Q: The target is omega-amidase NIT2.

Target sequence: MVLPGRAMATFRLALIQLQVSSIKSDNVTRACGLIREAATQGAQIVSLPECFNSPYGTKYFPEYAEKIPGESTQKLSEVAKECSVYLIGGSIPEEDAGKLYNTCAVFGPDGTLLVKYRKVSRECCKSHHLLRICSNVP

Starting nanobody, numbered sequentially: QVQLQESGGGLVQAGGSLRLSCAASGNTSSIHKMGWYRQAPGKEREFVAGILGKYTAYADSVKGRFTISRDNAKNTVYLQMNSLKPEDTAVYYCAAWLKPSLDVYWGQGTQVTVSS

Co-folded model of the target and the binder:
Amino acid sequence: MVLPGRAMATFRLALIQLQVSSIKSDNVTRACGLIREAATQGAQIVSLPECFNSPYGTKYFPEYAEKIPGESTQKLSEVAKECSVYLIGGSIPEEDAGKLYNTCAVFGPDGTLLVKYRKVSRECCKSHHLLRICSNVP
Amino acid sequence: QVQLQESGGGLVQAGGSLRLSCAASGNTSSIHKMGWYRQAPGKEREFVAGILGKYTAYADSVKGRFTISRDNAKNTVYLQMNSLKPEDTAVYYCAAWLKPSLDVYWGQGTQVTVSS
């Protein structure tokens, strides 16, 4: 068997699905548990869904938004390091300087934040209330 | 940089037990997680059991029958296989993941054959 020298040079990817509740800390705890299970099964790259820590929809952003770094992303950093995986953190509501974003954080196996990517929400936003929260956005 | 040597395979009757061992050698200080996979003829290699620190995970088909354990002093992972079934017949491979890299090292495999 020539495993190391054949087309076995692949990465194991886990795509996490989870039931999201109205309780942010429970969602984060559940996500971290699933990441640990995936890593224990040999996953090297783990991906969480969009808005994994809060109910889906921009109407929930004001209630659930966090700074980054903040509670959710700190726990993701810690679990990525513990499990030694690349973690694509799905997305969470982010607040920064009074503005709301739908933000993906990517962590490396040492827990380092590698990428912070804000989805373009002002062009895709259909809520006038979210736009009014973001209307202090130039 | 890491070599893995499986042992303990063989022929066993259904309902029997086997214990597989996988000894790691070489640059073993970076080994973070280890596991067992298996491949039956004509099938894809599938996850059997994994160990990461204190955490263990099992494929649904083996839960309650197989137990993974690790002796870090010997750089060895074990798979205790109880209540064996003919569908457990496969080549069993040991795998080791090094931190913080994505590198995965595989053993050569050991044959397990469970007769009716």

A: All structures and binding outcomes here are predicted, not measured.

Q: If I51Y goes into the binder, is the complex more or less stable?

A: Less stable, by prediction. In CDR2, both isoleucine and tyrosine only graze the target's Thr40. The binder's His32 gains a hydrogen bond to the backbone of target Cys83, so the contacts don't explain the decline. The starting design remains the template.

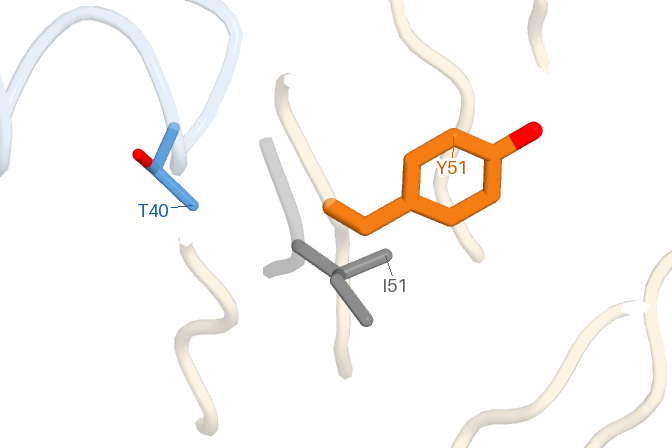
I51Y beside target Thr40, with the old side chain gray, the new one orange and target residues blue. Dashes in these pictures mark polar contacts in a single prediction; the description keeps to bonds found in a majority of the models.

Q: Y55E: good idea or bad idea for binding?

A: Bad idea; predicted binding drops sharply, and no reliable pose emerges. Tyr55 in CDR2 lies against target Arg36 and hydrogen-bonds to target Glu82. Glutamate gives up the ring and may repel Glu82.

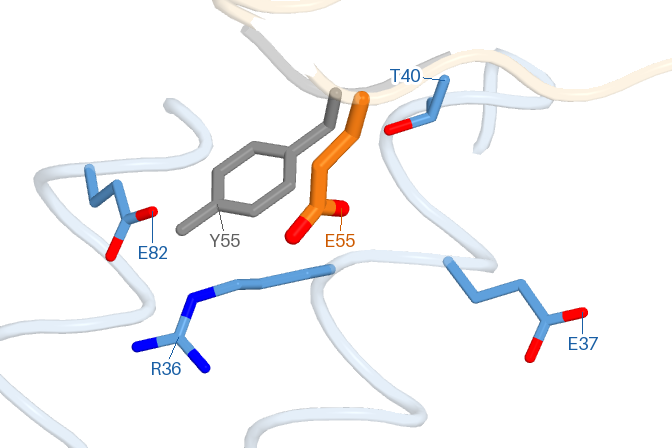
Y55E with target Arg36, Glu37, Thr40 and Glu82.

Q: Would you expect G50Q to help the binder engage the target?

A: No, it should hinder engagement severely. Gly50 in CDR2 just brushes target Thr40, and the variant cannot be placed with confidence. There is probably too little room for glutamine.

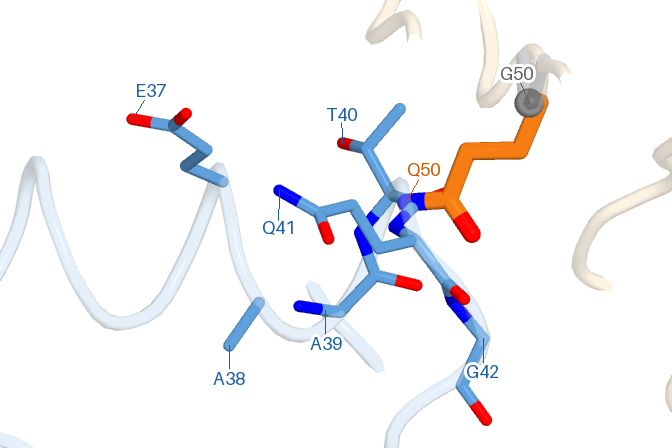
G50Q laid onto the earlier pose, with target Glu37 through Gly42.

Q: Is W97F an improvement or a regression over the template?

A: A predicted improvement, and it becomes the template. In CDR3, phenylalanine keeps tryptophan's packing on target Gly42 and Gln44 but loses the hydrogen bond to the Gly42 backbone, while the binder's His32 leaves target Cys83. Those losses don't explain a gain; perhaps the smaller ring fits more easily.

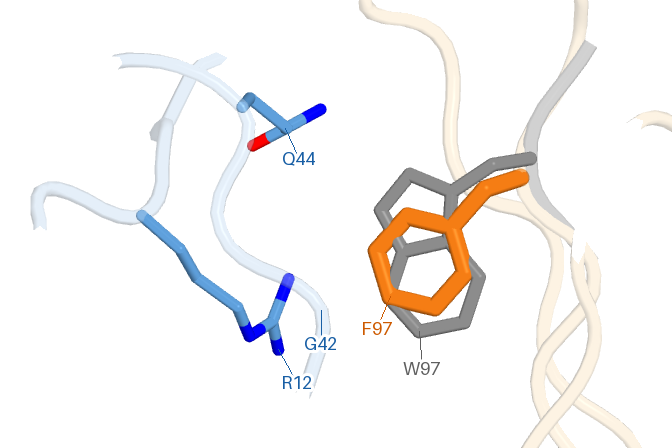
W97F with target Arg12, Gly42 and Gln44.

Q: Would you expect H32N/K33R to loosen the binder's hold?

A: No, the modelled hold tightens greatly, and both CDR1 changes carry forward. Asn32, like histidine, bonds to the backbone of target Glu82 and rests on Ser84. Arg33 keeps lysine's bonds to the target backbone at Ala39 and Ala43, adds Cys83 and packs on Ala39. Its branched tip may suit these clustered carbonyls, though neither change is tested alone.

Elsewhere, the binder's Leu98 backbone now bonds to target Ser84 and its Pro100 meets target Asp110, while its Tyr55 loses the Glu82 bond and its Lys99 leaves Ser84.

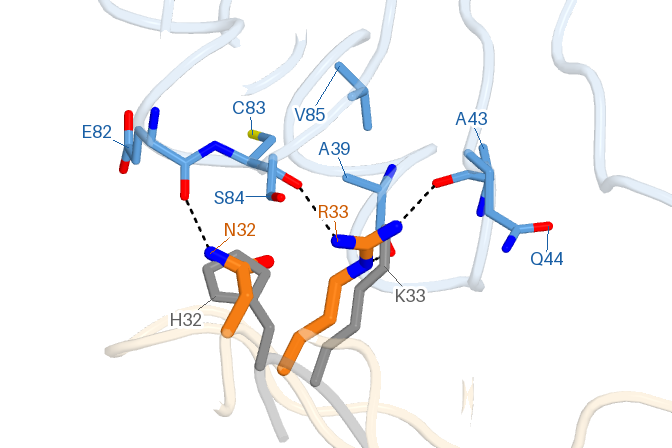
H32N/K33R with target Ala39, Ala43, Gln44 and Glu82 through Val85.

Q: With L52I, is the complex more or less stable?

A: Far less stable in the prediction. Both isomers touch target Ala39, Thr40 and Cys83 from CDR2, but the binder's new Leu98 bond and Pro100 contact with Asp110 disappear. Branching closer to the backbone may alter how the binder sits.

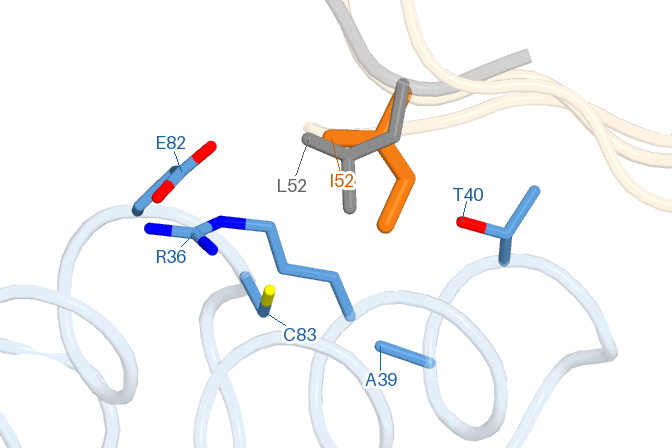
L52I with target Arg36, Ala39, Thr40, Glu82 and Cys83.

Q: Is N32V/L52A/Y55R/T56S a good idea for binding?

A: No, computed binding falls steeply. Val32 cannot keep the bond to target Glu82, and Ala52 reaches only target Thr40. Arg55 forms a salt bridge with Glu82 but sits near the target's like-charged Arg36, while Ser56 stays peripheral. The Leu98 bond and Pro100 contact vanish again. No single change can be blamed.

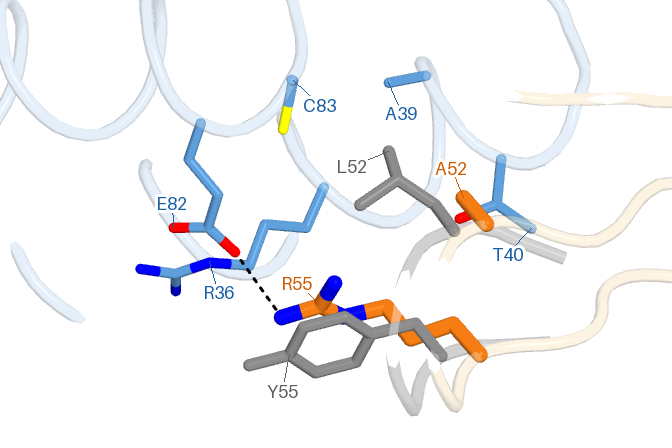
L52A and Y55R with target Arg36, Ala39, Thr40, Glu82 and Cys83.

Q: Should N32M help engagement?

A: No, it is expected to hinder it badly. Methionine still rests on target Ser84 but lacks the amide that bonds to the Glu82 backbone, and the binder's Pro100 leaves target Asp110. This position seems to need a hydrogen-bond donor.

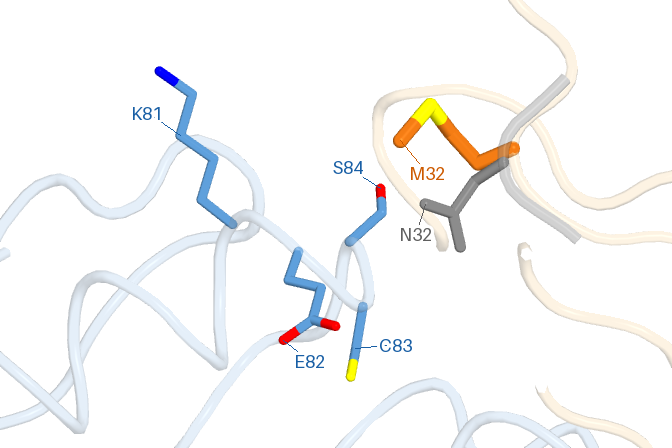
N32M with target Lys81 through Ser84.

Q: How does L52W/F97I compare with the template?

A: It is a large predicted regression. Trp52 extends leucine's contacts to target Arg36 and Glu82, and Ile97 still covers target Gly42 and Gln44. The binder's Tyr37 gains a bond to target Arg12, but its Asn32 loses Glu82 and Ser84, and its Leu98 bond goes. The bulky indole may displace neighboring loops, though Ile97 could contribute.

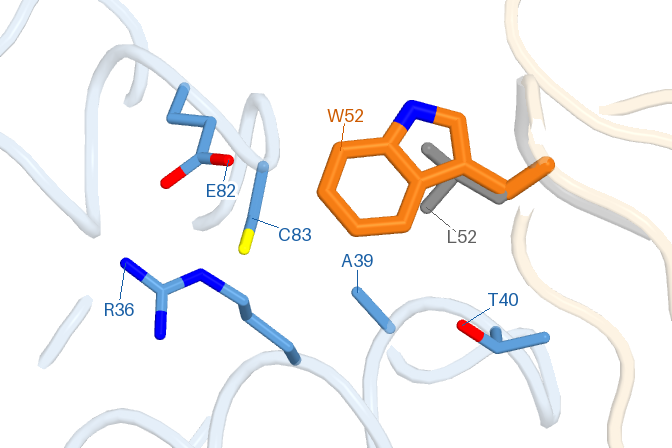
L52W with target Arg36, Ala39, Thr40, Glu82 and Cys83, the old binder laid onto the new pose.

Q: Does S30L/L98I/P100N/L102I loosen the hold?

A: No, it is predicted to tighten it, and all four changes enter the template. Position 30 in CDR1 makes no lasting contact either way. In CDR3, Ile98 gives up the backbone bond to target Ser84, and Asn100 makes one instead, keeping target Asp110 but leaving Pro109. Unlike proline, it has a backbone NH to offer. Ile102 retains leucine's packing on target Phe11, Gln44 and Tyr86 and its backbone bond to Gln44.

The binder's Asn32 also gains a bond to Ser84, while its Leu52 leaves target Ala39. Credit belongs to the set.

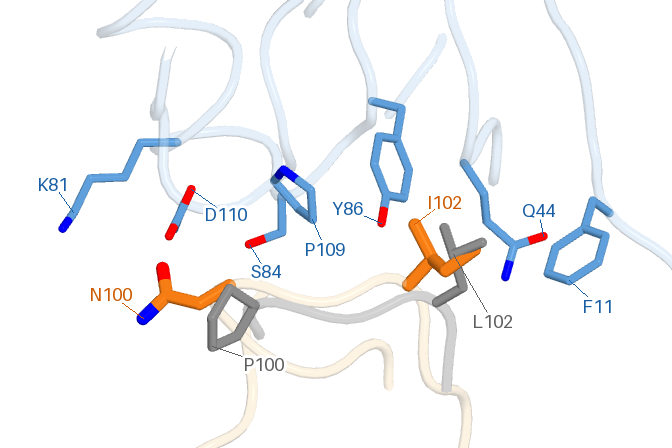
P100N and L102I with target Phe11, Gln44, Lys81, Ser84, Tyr86, Pro109 and Asp110.

Q: Would R33S/L52V/S101Q/I102M make the complex more or less stable?

A: Much less stable, as modelled, and the pose shifts. Of arginine's partners, short Ser33 keeps only target Ala39, which Val52 also now touches. Gln101 takes over the backbone bond to target Gln44, as Met102 abandons Gln44 and Tyr86 for the target's Thr10 and Phe11. The binder's Asn32 trades Glu82 and Ser84 for target Cys83. Disturbing several anchors together probably unseats the binder.

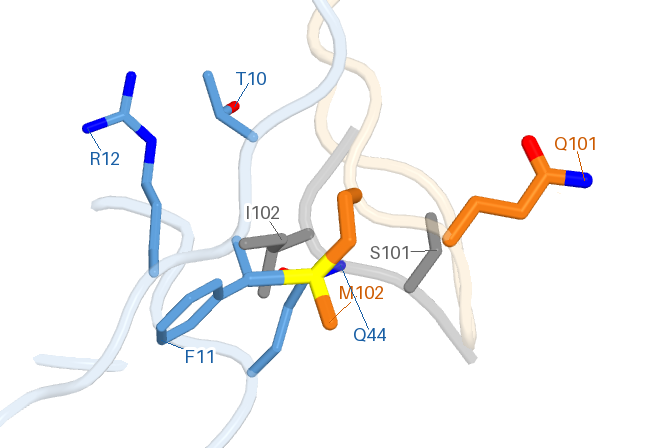
S101Q and I102M with target Thr10, Phe11, Arg12 and Gln44, the old binder laid onto the new pose.

Q: G50E/L52R/F97I/I102Y: good or bad for binding?

A: Bad; predicted binding falls heavily, with no dependable pose. Long, charged side chains replace glycine and leucine near target Thr40, position 97 loses its ring and position 102 grows bulkier. Crowding at position 50 would echo G50Q, but the cause isn't isolated.

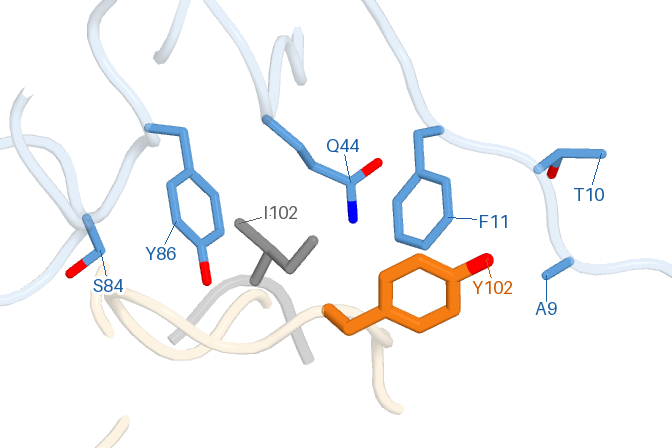
I102Y laid onto the earlier pose, with target Ala9, Thr10, Phe11, Gln44, Ser84 and Tyr86.

Q: Would you expect N100Y to help engagement?

A: No, predicted engagement is about the same, so Asn100 stays. Tyrosine keeps the backbone bond to target Ser84 and the Asp110 contact, and adds packing on target Lys81 to no evident benefit.

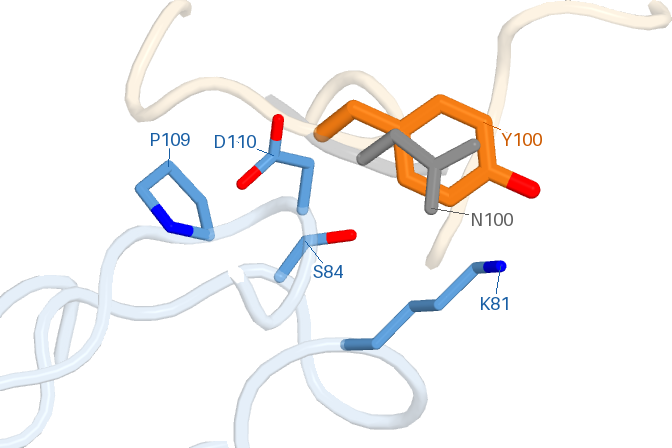
N100Y with target Lys81, Ser84, Pro109 and Asp110.

Q: Is N32T an improvement or a regression?

A: A predicted regression. Asparagine's bonds to target Glu82 and Ser84 both go, leaving only a faint touch on Ser84. Threonine can donate a hydrogen bond but is probably too short here.

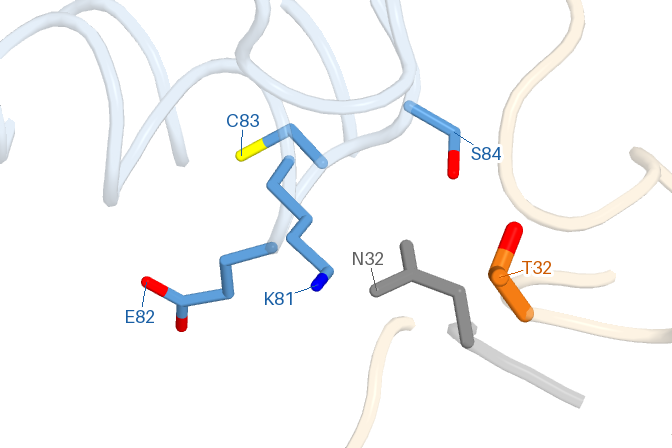
N32T with target Lys81 through Ser84.

Q: Would I51F/T56N/S101K/I102T loosen the hold?

A: Yes, the computed hold loosens. Positions 51, 56 and 101 remain marginal contacts. Thr102 keeps target Gln44 and Tyr86 but swaps Phe11 for Pro109. Losing hydrophobic contact with Phe11 may matter, but so may the ring at position 51, given I51Y.

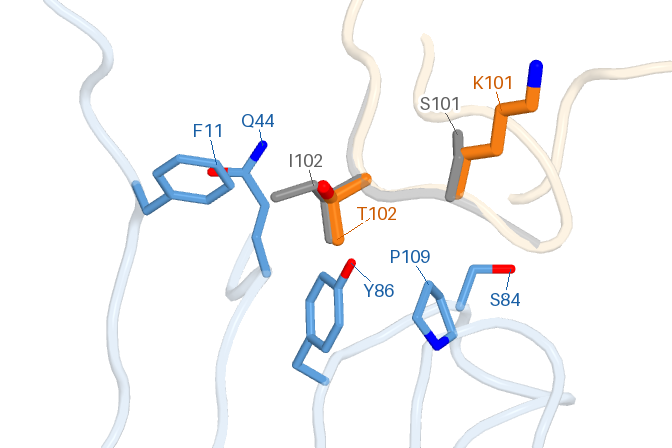
S101K and I102T with target Phe11, Gln44, Ser84, Tyr86 and Pro109.

Q: If N100D goes in, is the complex more or less stable?

A: About equally stable by prediction, so the template stands. Aspartate adds a salt bridge with target Lys81 and keeps the Ser84 and Asp110 contacts. Since asparagine, tyrosine and aspartate perform alike, their shared backbone bond likely matters more than the side chain.

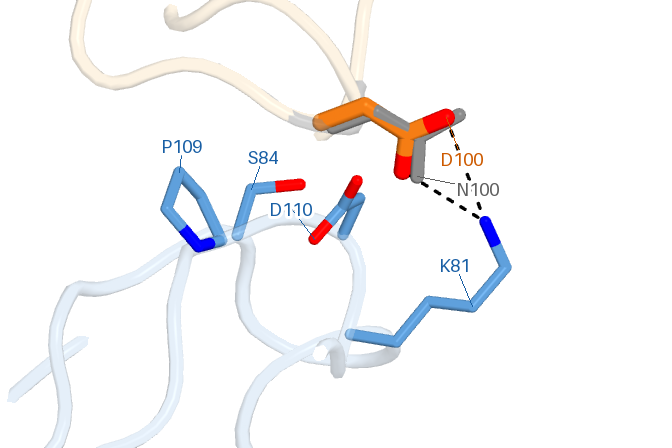
N100D with target Lys81, Ser84, Pro109 and Asp110.

Q: S101A: good idea or bad idea?

A: Neither; predicted binding holds steady, and Ser101 stays. Both residues merely skim target Ser84 and Pro109, so the hydroxyl appears dispensable.

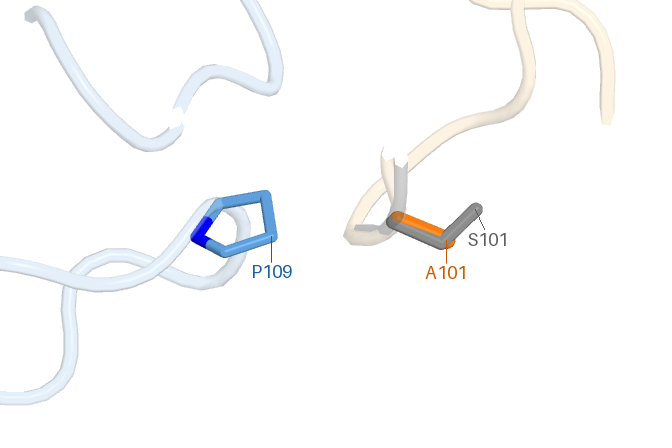
S101A with target Pro109.

Q: Should L52P/V104I help the binder engage?

A: No, it should hinder engagement greatly, and no trustworthy pose is found. Leu52 packs on target Thr40 and Cys83, whereas Val104 in CDR3 hardly meets target Gln44. Proline may distort CDR2, though the two changes aren't separated.

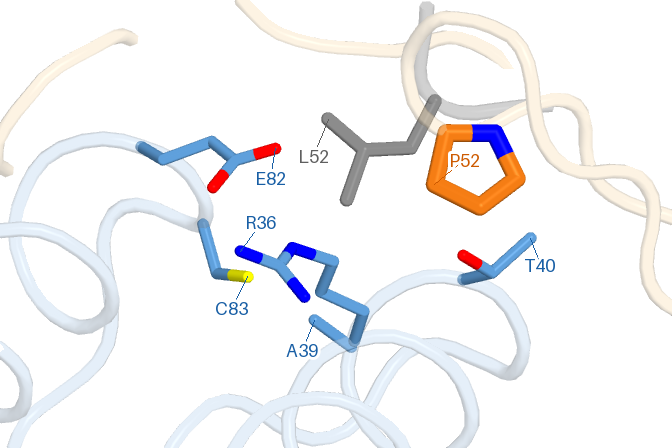
L52P laid onto the earlier pose, with target Arg36, Ala39, Thr40, Glu82 and Cys83.

Q: Which design is best overall?

A: The template carrying S30L/H32N/K33R/W97F/L98I/P100N/L102I. Its predicted binding is far better than the starting design's, and its interface is modelled with confidence.

Final sequence: QVQLQESGGGLVQAGGSLRLSCAASGNTSLINRMGWYRQAPGKEREFVAGILGKYTAYADSVKGRFTISRDNAKNTVYLQMNSLKPEDTAVYYCAAFIKNSIDVYWGQGTQVTVSS

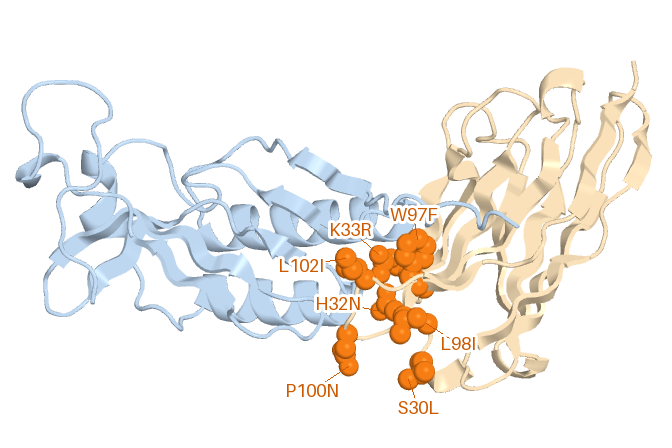
The whole final complex, with the target pale blue, the binder pale orange and side chains that differ from the start as orange spheres.

Q: What does this target want from a binder?

A: The predictions favor CDR1 donors that reach the target's exposed backbone where two helices end: Asn32 for target Glu82 and Ser84, and Arg33 for target Ala39, Ala43 and Cys83. In CDR2 they favor a tiny Gly50, Leu52 against target Thr40 and Cys83, and an aromatic Tyr55 against target Arg36. The binder's framework residues Tyr37 and Phe47, never varied, rest on target Arg12 and Gln41 respectively.

In CDR3 they favor Phe97 over target Gly42 and Gln44, a backbone bond to target Ser84 from the tolerant position 100, and a branched hydrophobic residue at 102 against target Phe11, Gln44 and Tyr86.

They disfavor long side chains at 50, rings at 51, glutamate at 55, and nonpolar or too-short residues at 32. Every variant replacing Leu52 fares far worse, even with isoleucine alone. Added packing or a salt bridge at position 100 brings no predicted gain, so preserving the central hydrogen bonds and close fit looks like the better priority.